# Side-chain changes in a nanobody against a dimethyladenosine transferase

This site on a dimethyladenosine transferase from Actinomycetota (possibly one domain of it) mixes nonpolar strand residues with acidic and basic side chains. A nanobody must cover the greasy surface while finding partners for the charges it shields from water. All structures and binding effects here are model predictions, and experiments might disagree.

Target: MAKHRVSRTIVIAAPAPKIFDILADPRRHPEMDGSGSVQGAIEGPGRLGLGSRFGMDMRLGLPYRITNEVVEFEENRLIAWRHKGPHRWRWVLEPLDEHTTKVTETFDYSYAGSFVYQLLGYPARNARGIEETLPRLKKLLES

Starting nanobody: EVQLVESGGGVVQPGGSLRLSCVASRIDISFDLMAWYRQTPGNQRDWLATITDGGRTKYADSVKGRFTVSRDNAKNTVYLQMNSLRPEDTALYYCRDYFNEYWGQGTLVTVSS

Predicted structure:
């Protein structure tokens, strides 16, 4: 099968460490969330690292909770987490100069058992979520 | 193919002014960050100014107050207004498109007394 990834890229006029600080702070995630589902962090460390677990209050019609685990981590360059299921949400930061960073958010479902995501329409739903999140993050950092 | 074409370079006396243009083709720069750089022989390209898609600007200390970056999205063009030019401003000036990571070929500015 072709790649099982949905990703979008944006350029933000900010240094990579400033962007990464928002990504690594789960209490800041509602500020950038374009899906409308992220309500707030409920537990976890003040700053994420590899293996960090953090809880998030969610709403999709009804309230529910998830627990995320950081599974990929490279300071100021890469952070990825997952909740239950064969997927990862991955952020990659590429410094273009001291003032400007290329930011890519990916929903990666290329793991075993991920076929069900395609049947449920998750790639299209998550693409829309990414398309709304990236401009919010850009506005937050460029304001 | 994507092209960035700089123009407006030339020879000018110290204290003079020049306006550089960068016209983009095959892309719409309305939603992209654009920048100006310059380069002297044997050196790396130096960042001068950035303009965001929303029109916010940032300048290197060496040109702040003398150079102004602007954009005209209807003409798919970015400008660099250079005032109070000095001999040390002599360089090849490049336009940069951050999103596509593309550079123009450059336009030469010579400031000679």
């Amino acid at each position: 099968m072709a790649k099982h990834r949905v990703s979008r890229t944006i350029v933000i006029a900010a240094p990579a460490p400033k962007i990464f600080d928002i990504l690594a702070d789960p209490r800041r995630h509602p500020e950038m969330d374009g899906s409308g589902s992220v309500q707030g962090a409920i537990e976890g460390p003040g700053r994420l690292g590899l293996g960090s677990r953090f809880g998030m209050d969610m709403r999709l019609g009804l309230p529910y909770r998830i627990t995320n685990e950081v599974v990929e981590f490279e300071e100021n360059r890469l952070i990825a987490w997952r909740h239950k299921g064969p997927h990862r949400w991955r952020w990659v930061l590429e410094p273009l100069d001291e003032h400007t960073t290329k930011v890519t958010e990916t929903f990666d479902y290329s793991y075993a058992g991920s076929f069900v995501y395609q049947l449920l329409g998750y790639p299209a739903r998550n693409a829309r979520g990414i398309e709304e999140t990236l401009p919010r993050l850009k506005k937050l950092l460029e304001s | 193919e994507v092209q960035l074409v700089e123009s407006g370079g030339g020879v000018v006396q110290p204290g003079g002014s020049l306006r550089l243009s960068c016209v983009a083709s095959r892309i719409d720069i309305s939603f992209d960050l654009m920048a100006w750089y310059r380069q002297t022989p044997g050196n790396q390209r130096d960042w001068l100014a950035t303009i965001t898609d929303g029109g916010r600007t940032k300048y290197a200390d060496s040109v702040k107050g003398r150079f102004t970056v602007s954009r005209d999205n209807a003409k798919n063009t970015v400008y660099l207004q250079m005032n109070s030019l000095r001999p040390e401003d002599t360089a090849l000036y490049y336009c940069r498109d951050y999103f596509n990571e593309y550079w123009g070929q450059g336009t030469l500015v010579t400031v000679s007394s």

Numbering is sequential along each chain, not by an antibody scheme. Mutations are always in the binder, and each mutant is built on and compared with the reference, the best design so far.

Initially, binder L33, Y98 and F99 gather around target V11, while binder Y37, R96 and Y98 engage target D97. Binder D53 and E101 pair with target K138 and K102, respectively.

## L33I + E101Y

The calculation disfavors this mutant, and no reliable pose emerges. In CDR1, L33 lies against target V11 and A13, and isoleucine moves its branch nearer the backbone. In CDR3, tyrosine cannot keep E101's salt bridge to target K102. Either change could be responsible.

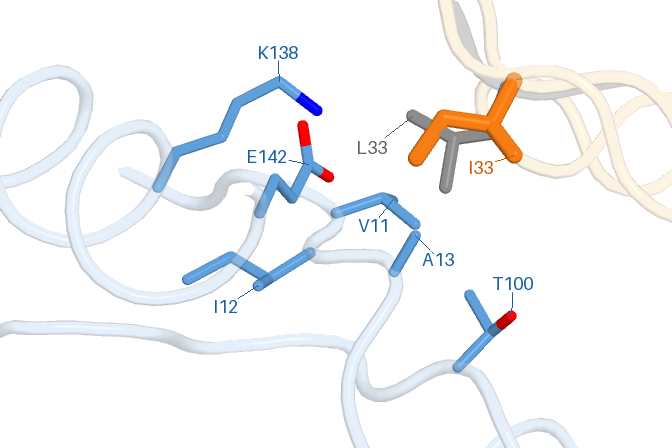
L33I near target V11 and A13, with the old side chain gray, the new one orange and target residues blue. The close-ups each come from a single predicted structure, whose polar contacts are dashed; a bond that most other predictions lack is treated as absent in the text.

## R56T + F99I

The modelled interface improves, and this mutant becomes the reference. In CDR2, R56 hydrogen-bonds to the backbone of target E142, whereas threonine only grazes that residue. In CDR3, isoleucine keeps F99's packing on target V11 but loses target T9 and a backbone hydrogen bond to K102. Binder E101 no longer sits near target E94, which may ease repulsion; otherwise the contacts hardly explain the gain.

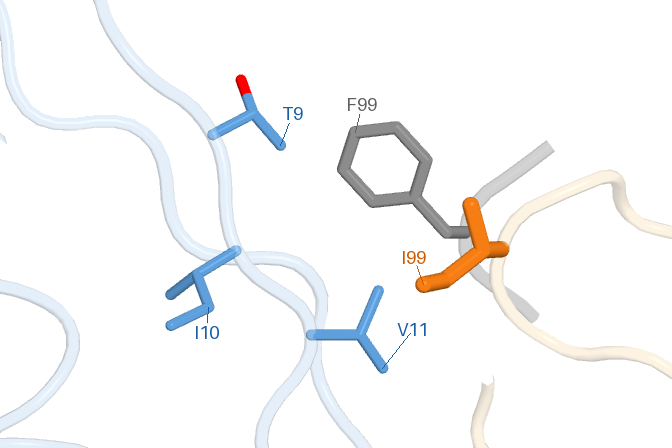
F99I beside target T9, I10 and V11.

## R96Q + I99S

This pair comes out far behind in the prediction, without a dependable pose. R96, in CDR3, forms a salt bridge with target D97 and hydrogen-bonds to the L96 backbone. Glutamine removes the charge, while serine withdraws nonpolar cover from target V11.

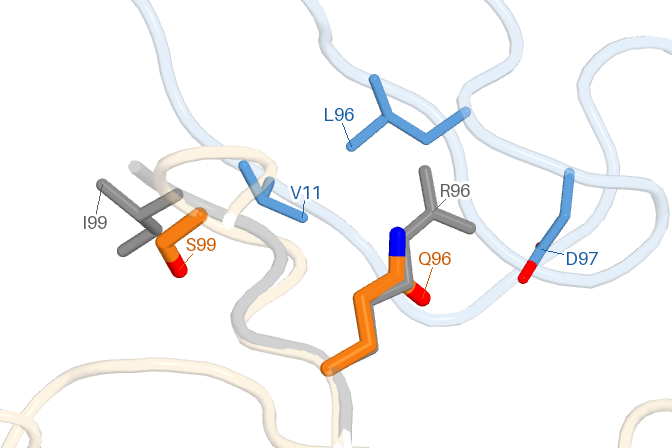
R96Q + I99S overlaid on the reference pose, near target V11, L96 and D97.

## T52L + Y98N

The modelled interface deteriorates sharply, leaving placement uncertain. In CDR2, leucine puts a purely nonpolar group where T52 meets target E142. In CDR3, Y98 packs against target L96, D97 and T100 and hydrogen-bonds to D97. Asparagine is probably too short to do both jobs.

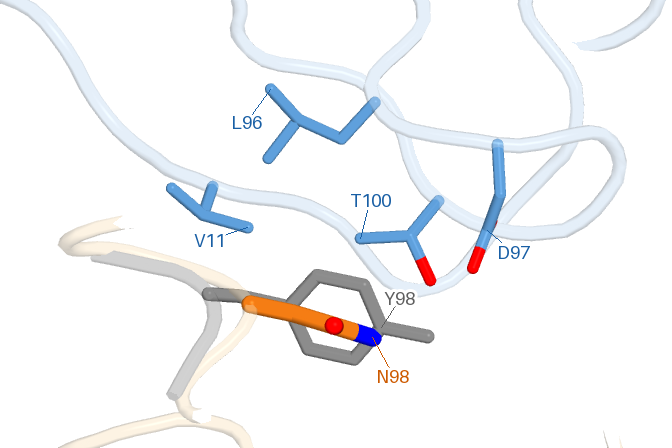
Y98N overlaid on the reference pose, near target L96, D97 and T100.

## L33D + T52M + R96Y + E101F

The calculation strongly disfavors these mutations and settles on no pose. Aspartate brings charge to nonpolar target V11 and A13, methionine adds length near target E142, and the aromatic rings eliminate salt bridges to target D97 and K102. Their effects cannot be separated.

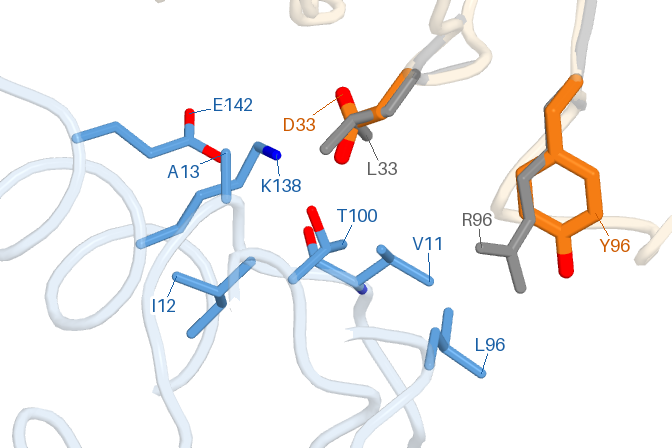
L33D and R96Y overlaid on the reference pose, near target V11, A13 and L96.

## R96K + Y98S

In the prediction this mutant falls far behind, with no trustworthy pose. Lysine keeps a positive charge for target D97 but lacks arginine's broad hydrogen-bonding head. Serine keeps a hydroxyl but loses the ring against target L96 and T100. Preserving charge and hydroxyl appears insufficient.

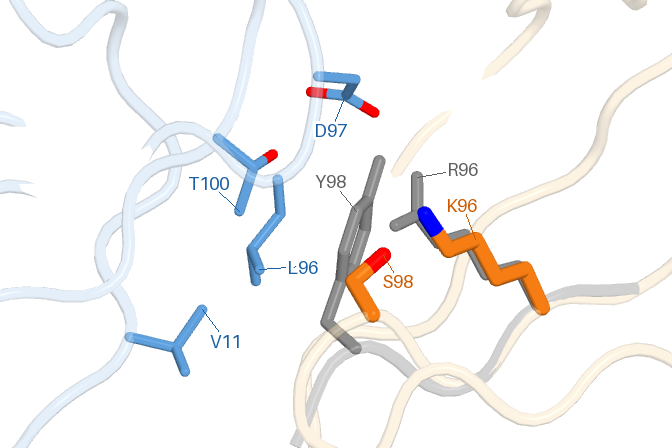
R96K + Y98S overlaid on the reference pose, near target L96, D97 and T100.

## L33T + T52Y

The calculation strongly favors this pair, which becomes the reference. T33 keeps target V11 but gives up A13. Y52 leaves target E142 to pack against A13 and T100 and hydrogen-bond to T100. The smaller residue at 33 may make room for the ring.

The pose also shifts. Framework Y37 switches its hydrogen bond from target D97 to the L96 backbone, and framework W47 now packs against and hydrogen-bonds to D97. Binder K58 and R96 lose their bonds to the backbone of target A13 and L96, respectively.

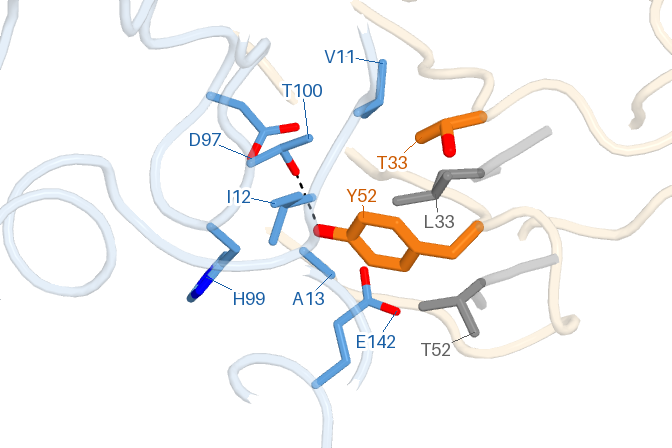
L33T + T52Y among target V11, A13, T100 and E142.

## Y52T + I99F

Restoring these starting residues is strongly disfavored by the calculation. T52 returns to target E142, abandoning A13 and T100, and the earlier hydrogen-bond network reappears. I99, which now covers target T9, I10 and V11, gives way to a phenylalanine that misses I10 but regains the backbone bond to K102. Since T33 remains, it seems unable to sustain the shifted pose alone.

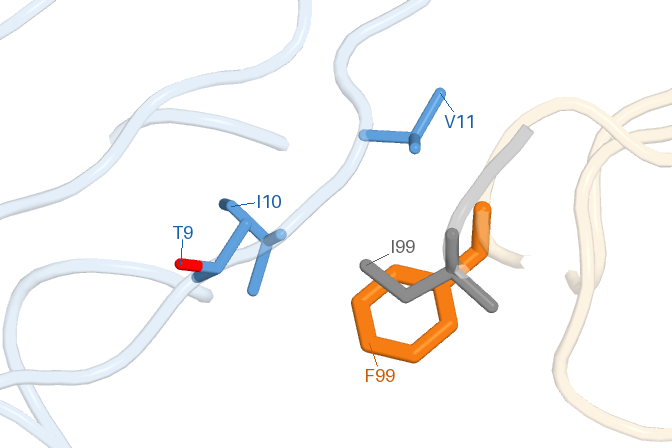
I99F against target T9, I10 and V11.

## T33Y + Y52F + Y98W + I99L

This combination comes out far behind in the prediction, its pose unresolved. Larger rings at 33 and 98 may crowd target V11, where leucine also reshapes the packing. Phenylalanine lacks the hydroxyl that Y52 offers target T100.

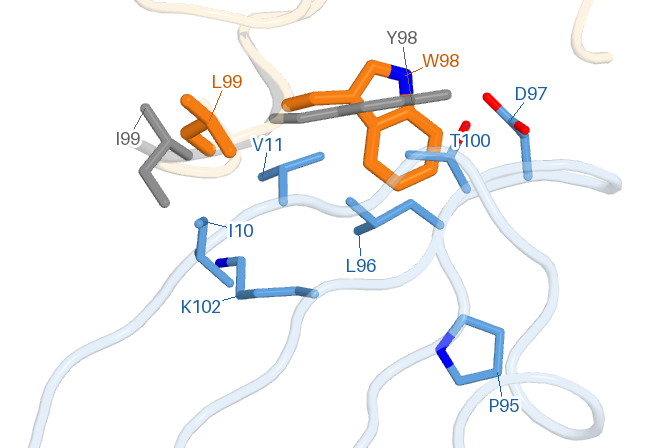
Y98W and I99L overlaid on the reference pose, near target I10, V11 and D97.

## Y52K + Y98W

The modelled interface deteriorates greatly, and no clear placement is found. Lysine puts a flexible, charged chain where a ring covers target A13 and T100. Tryptophan stays aromatic, but its bulk and differently placed donor may fit poorly beside target D97.

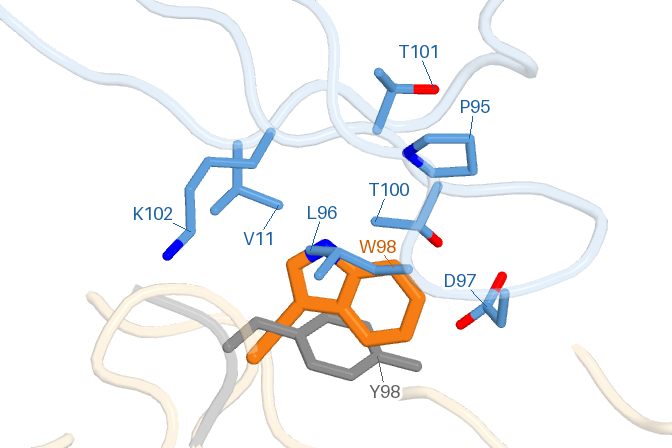
Y98W overlaid on the reference pose, near target V11, L96 and D97.

## Y98H + E101N

These mutations are heavily disfavored by the calculation, which gives no firm pose. Histidine has a shorter reach toward target D97 than tyrosine. Asparagine removes E101's like-charge approach to target E94, present again in this reference, but also its salt bridge with K102.

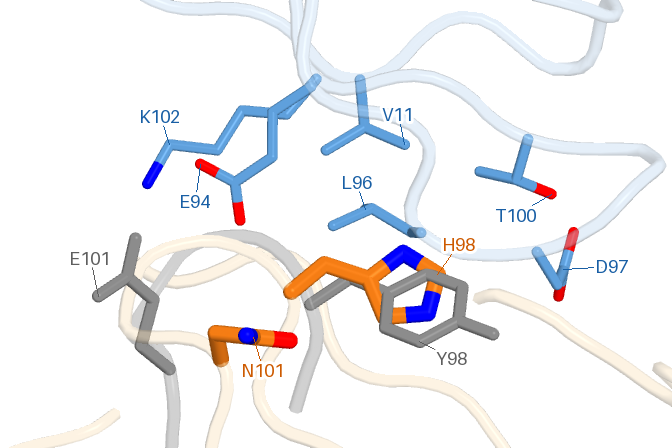
Y98H + E101N near target E94, D97 and K102.

## Y98N + E101R

The prediction puts this mutant far behind and cannot place it reliably. Arginine might complement target E94, but it would face K102 with a like charge. Asparagine meanwhile removes the ring spanning target V11, L96 and T100, so the charge reversal cannot be judged alone.

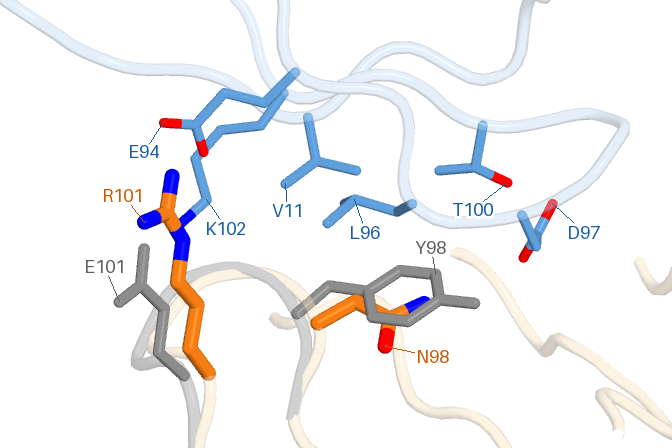
Y98N + E101R overlaid on the reference pose, near target E94, D97 and K102.

## D53E + T56R + K58H + N100R

This mutant comes out ahead in the prediction and becomes the reference. In CDR2, E53 keeps the salt bridge to target K138 and remains near acidic E142, while H58 rests on target H99 as lysine did. R56 only brushes target A13 and E142, which T56 did not steadily reach. Neither residue at CDR3 position 100 makes a lasting contact. Such similar contacts leave the gain unexplained.

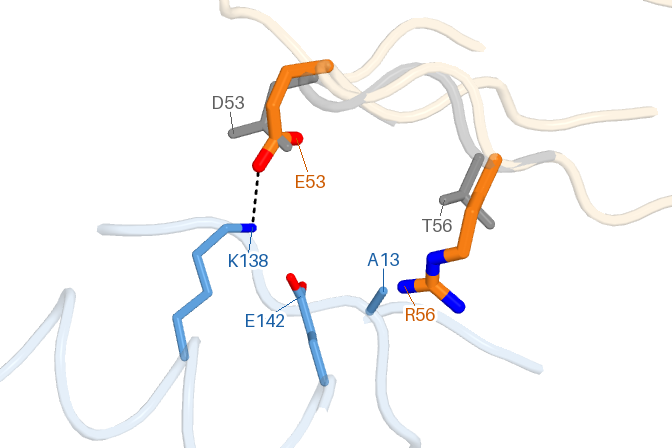
D53E and T56R near target A13, K138 and E142.

## H58T + Y98F + I99A + E101D

The modelled interface deteriorates severely, with no convincing pose. Phenylalanine deletes the hydroxyl that bonds to target D97. The other mutations shorten side chains facing target H99, the T9–V11 strand and K102, so several contacts may weaken together.

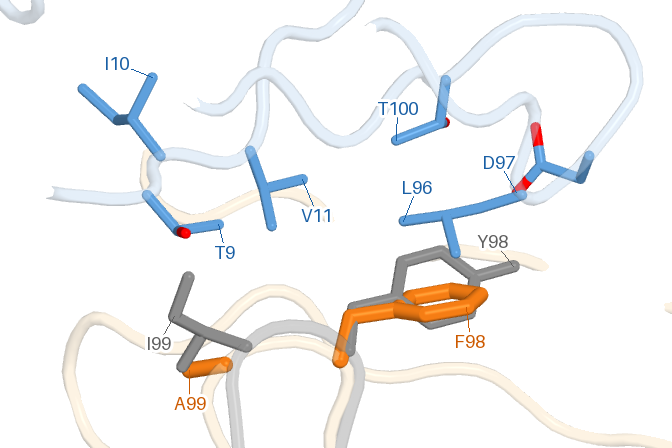
Y98F and I99A overlaid on the reference pose, near target I10, V11 and D97.

## T50L + Y52D + H58E + I99T

The calculation strongly disfavors this set and leaves its pose uncertain. In CDR2, leucine cannot supply T50's hydrogen bond to target D97. New carboxylates at 52 and 58 replace rings and may be repelled by this acidic loop. Threonine offers the target strand less nonpolar surface than I99.

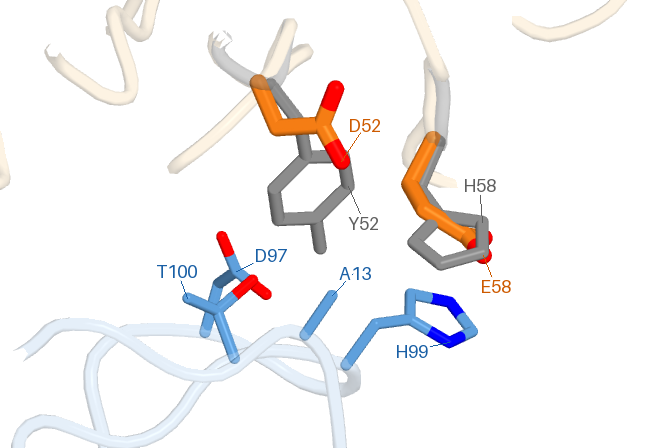
Y52D and H58E overlaid on the reference pose, near target D97, H99 and T100.

## Y52M + H58Q + Y98L + E101K

Here the prediction falls far behind the reference, without a credible pose. Methionine and leucine can pack but cannot replace the tyrosine hydrogen bonds to target T100 and D97. Glutamine removes the ring against target H99, and lysine confronts target K102 with positive charge.

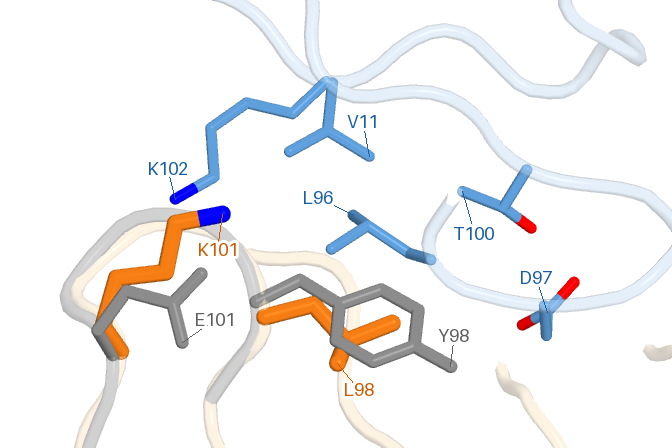
Y98L and E101K overlaid on the reference pose, near target D97, T100 and K102.

## T33Y + E53Y + R56V + Y98S

The modelled interface deteriorates drastically, and placement is unreliable. Bulk grows at 33 and shrinks at 98, both beside target V11, but a ring at one position need not substitute for the other. Y53 forfeits the salt bridge to target K138, and valine shortens a peripheral side chain.

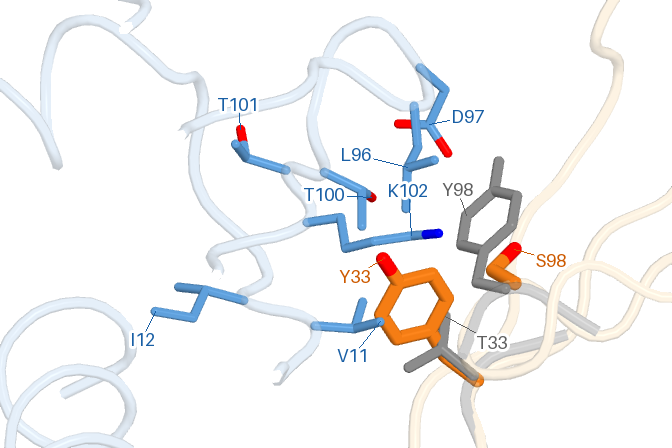
T33Y and Y98S overlaid on the reference pose, near target V11, L96 and D97.

## Y52F + R56V

This pair is strongly disfavored by the calculation, with no secure pose. Phenylalanine keeps the ring but cannot hydrogen-bond to target T100. R56 makes only glancing contact, and earlier references accommodate similarly shaped threonine there. The missing hydroxyl is therefore the likelier cause, though it is not isolated.

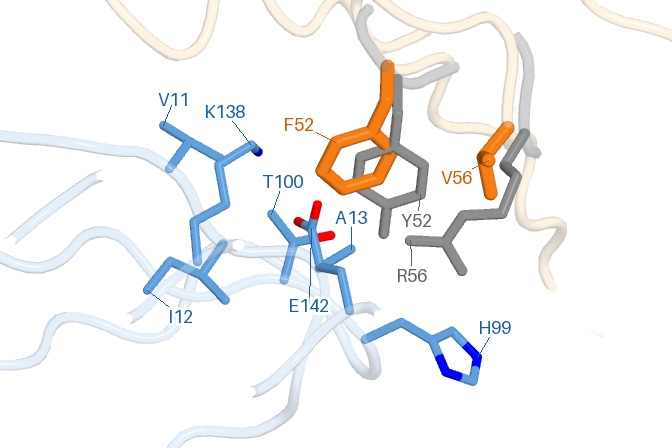
Y52F + R56V near target A13, T100 and E142.

## What this target wants from a binder

The best design carries L33T + T52Y + D53E + K58H + F99I + N100R, with R56 restored. It comes out far ahead of the start in the prediction, and its modelled interface is moderately confident.

Final nanobody: EVQLVESGGGVVQPGGSLRLSCVASRIDISFDTMAWYRQTPGNQRDWLATIYEGGRTHYADSVKGRFTVSRDNAKNTVYLQMNSLRPEDTALYYCRDYIREYWGQGTLVTVSS

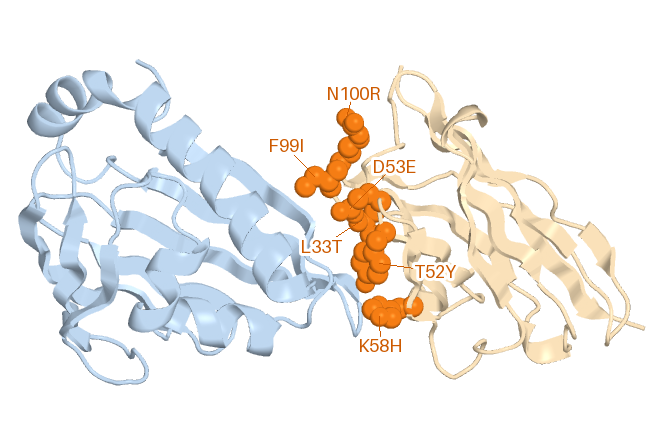
The final complex, with the target pale blue, the binder pale orange and side chains differing from the start as orange spheres.

Because mutations always come in groups, preferences at single positions are inferences. The predictions favor tyrosines at binder 52 and 98, combining ring packing with hydrogen bonds to target T100 and D97, respectively. Along the target's T9–V11 strand, they favor compact, branched T33 and I99.

Binder Y37, W47 and T50 supply hydrogen bonds around target L96 and D97, and H58 covers target H99. Every favored design retains R96 and keeps acids at 53 and 101, opposite target K138 and K102, despite nearby like charges.

The predictions argue against combinations that replace either tyrosine, even with another aromatic, or that shrink I99, put a large ring at 33 or remove those charges.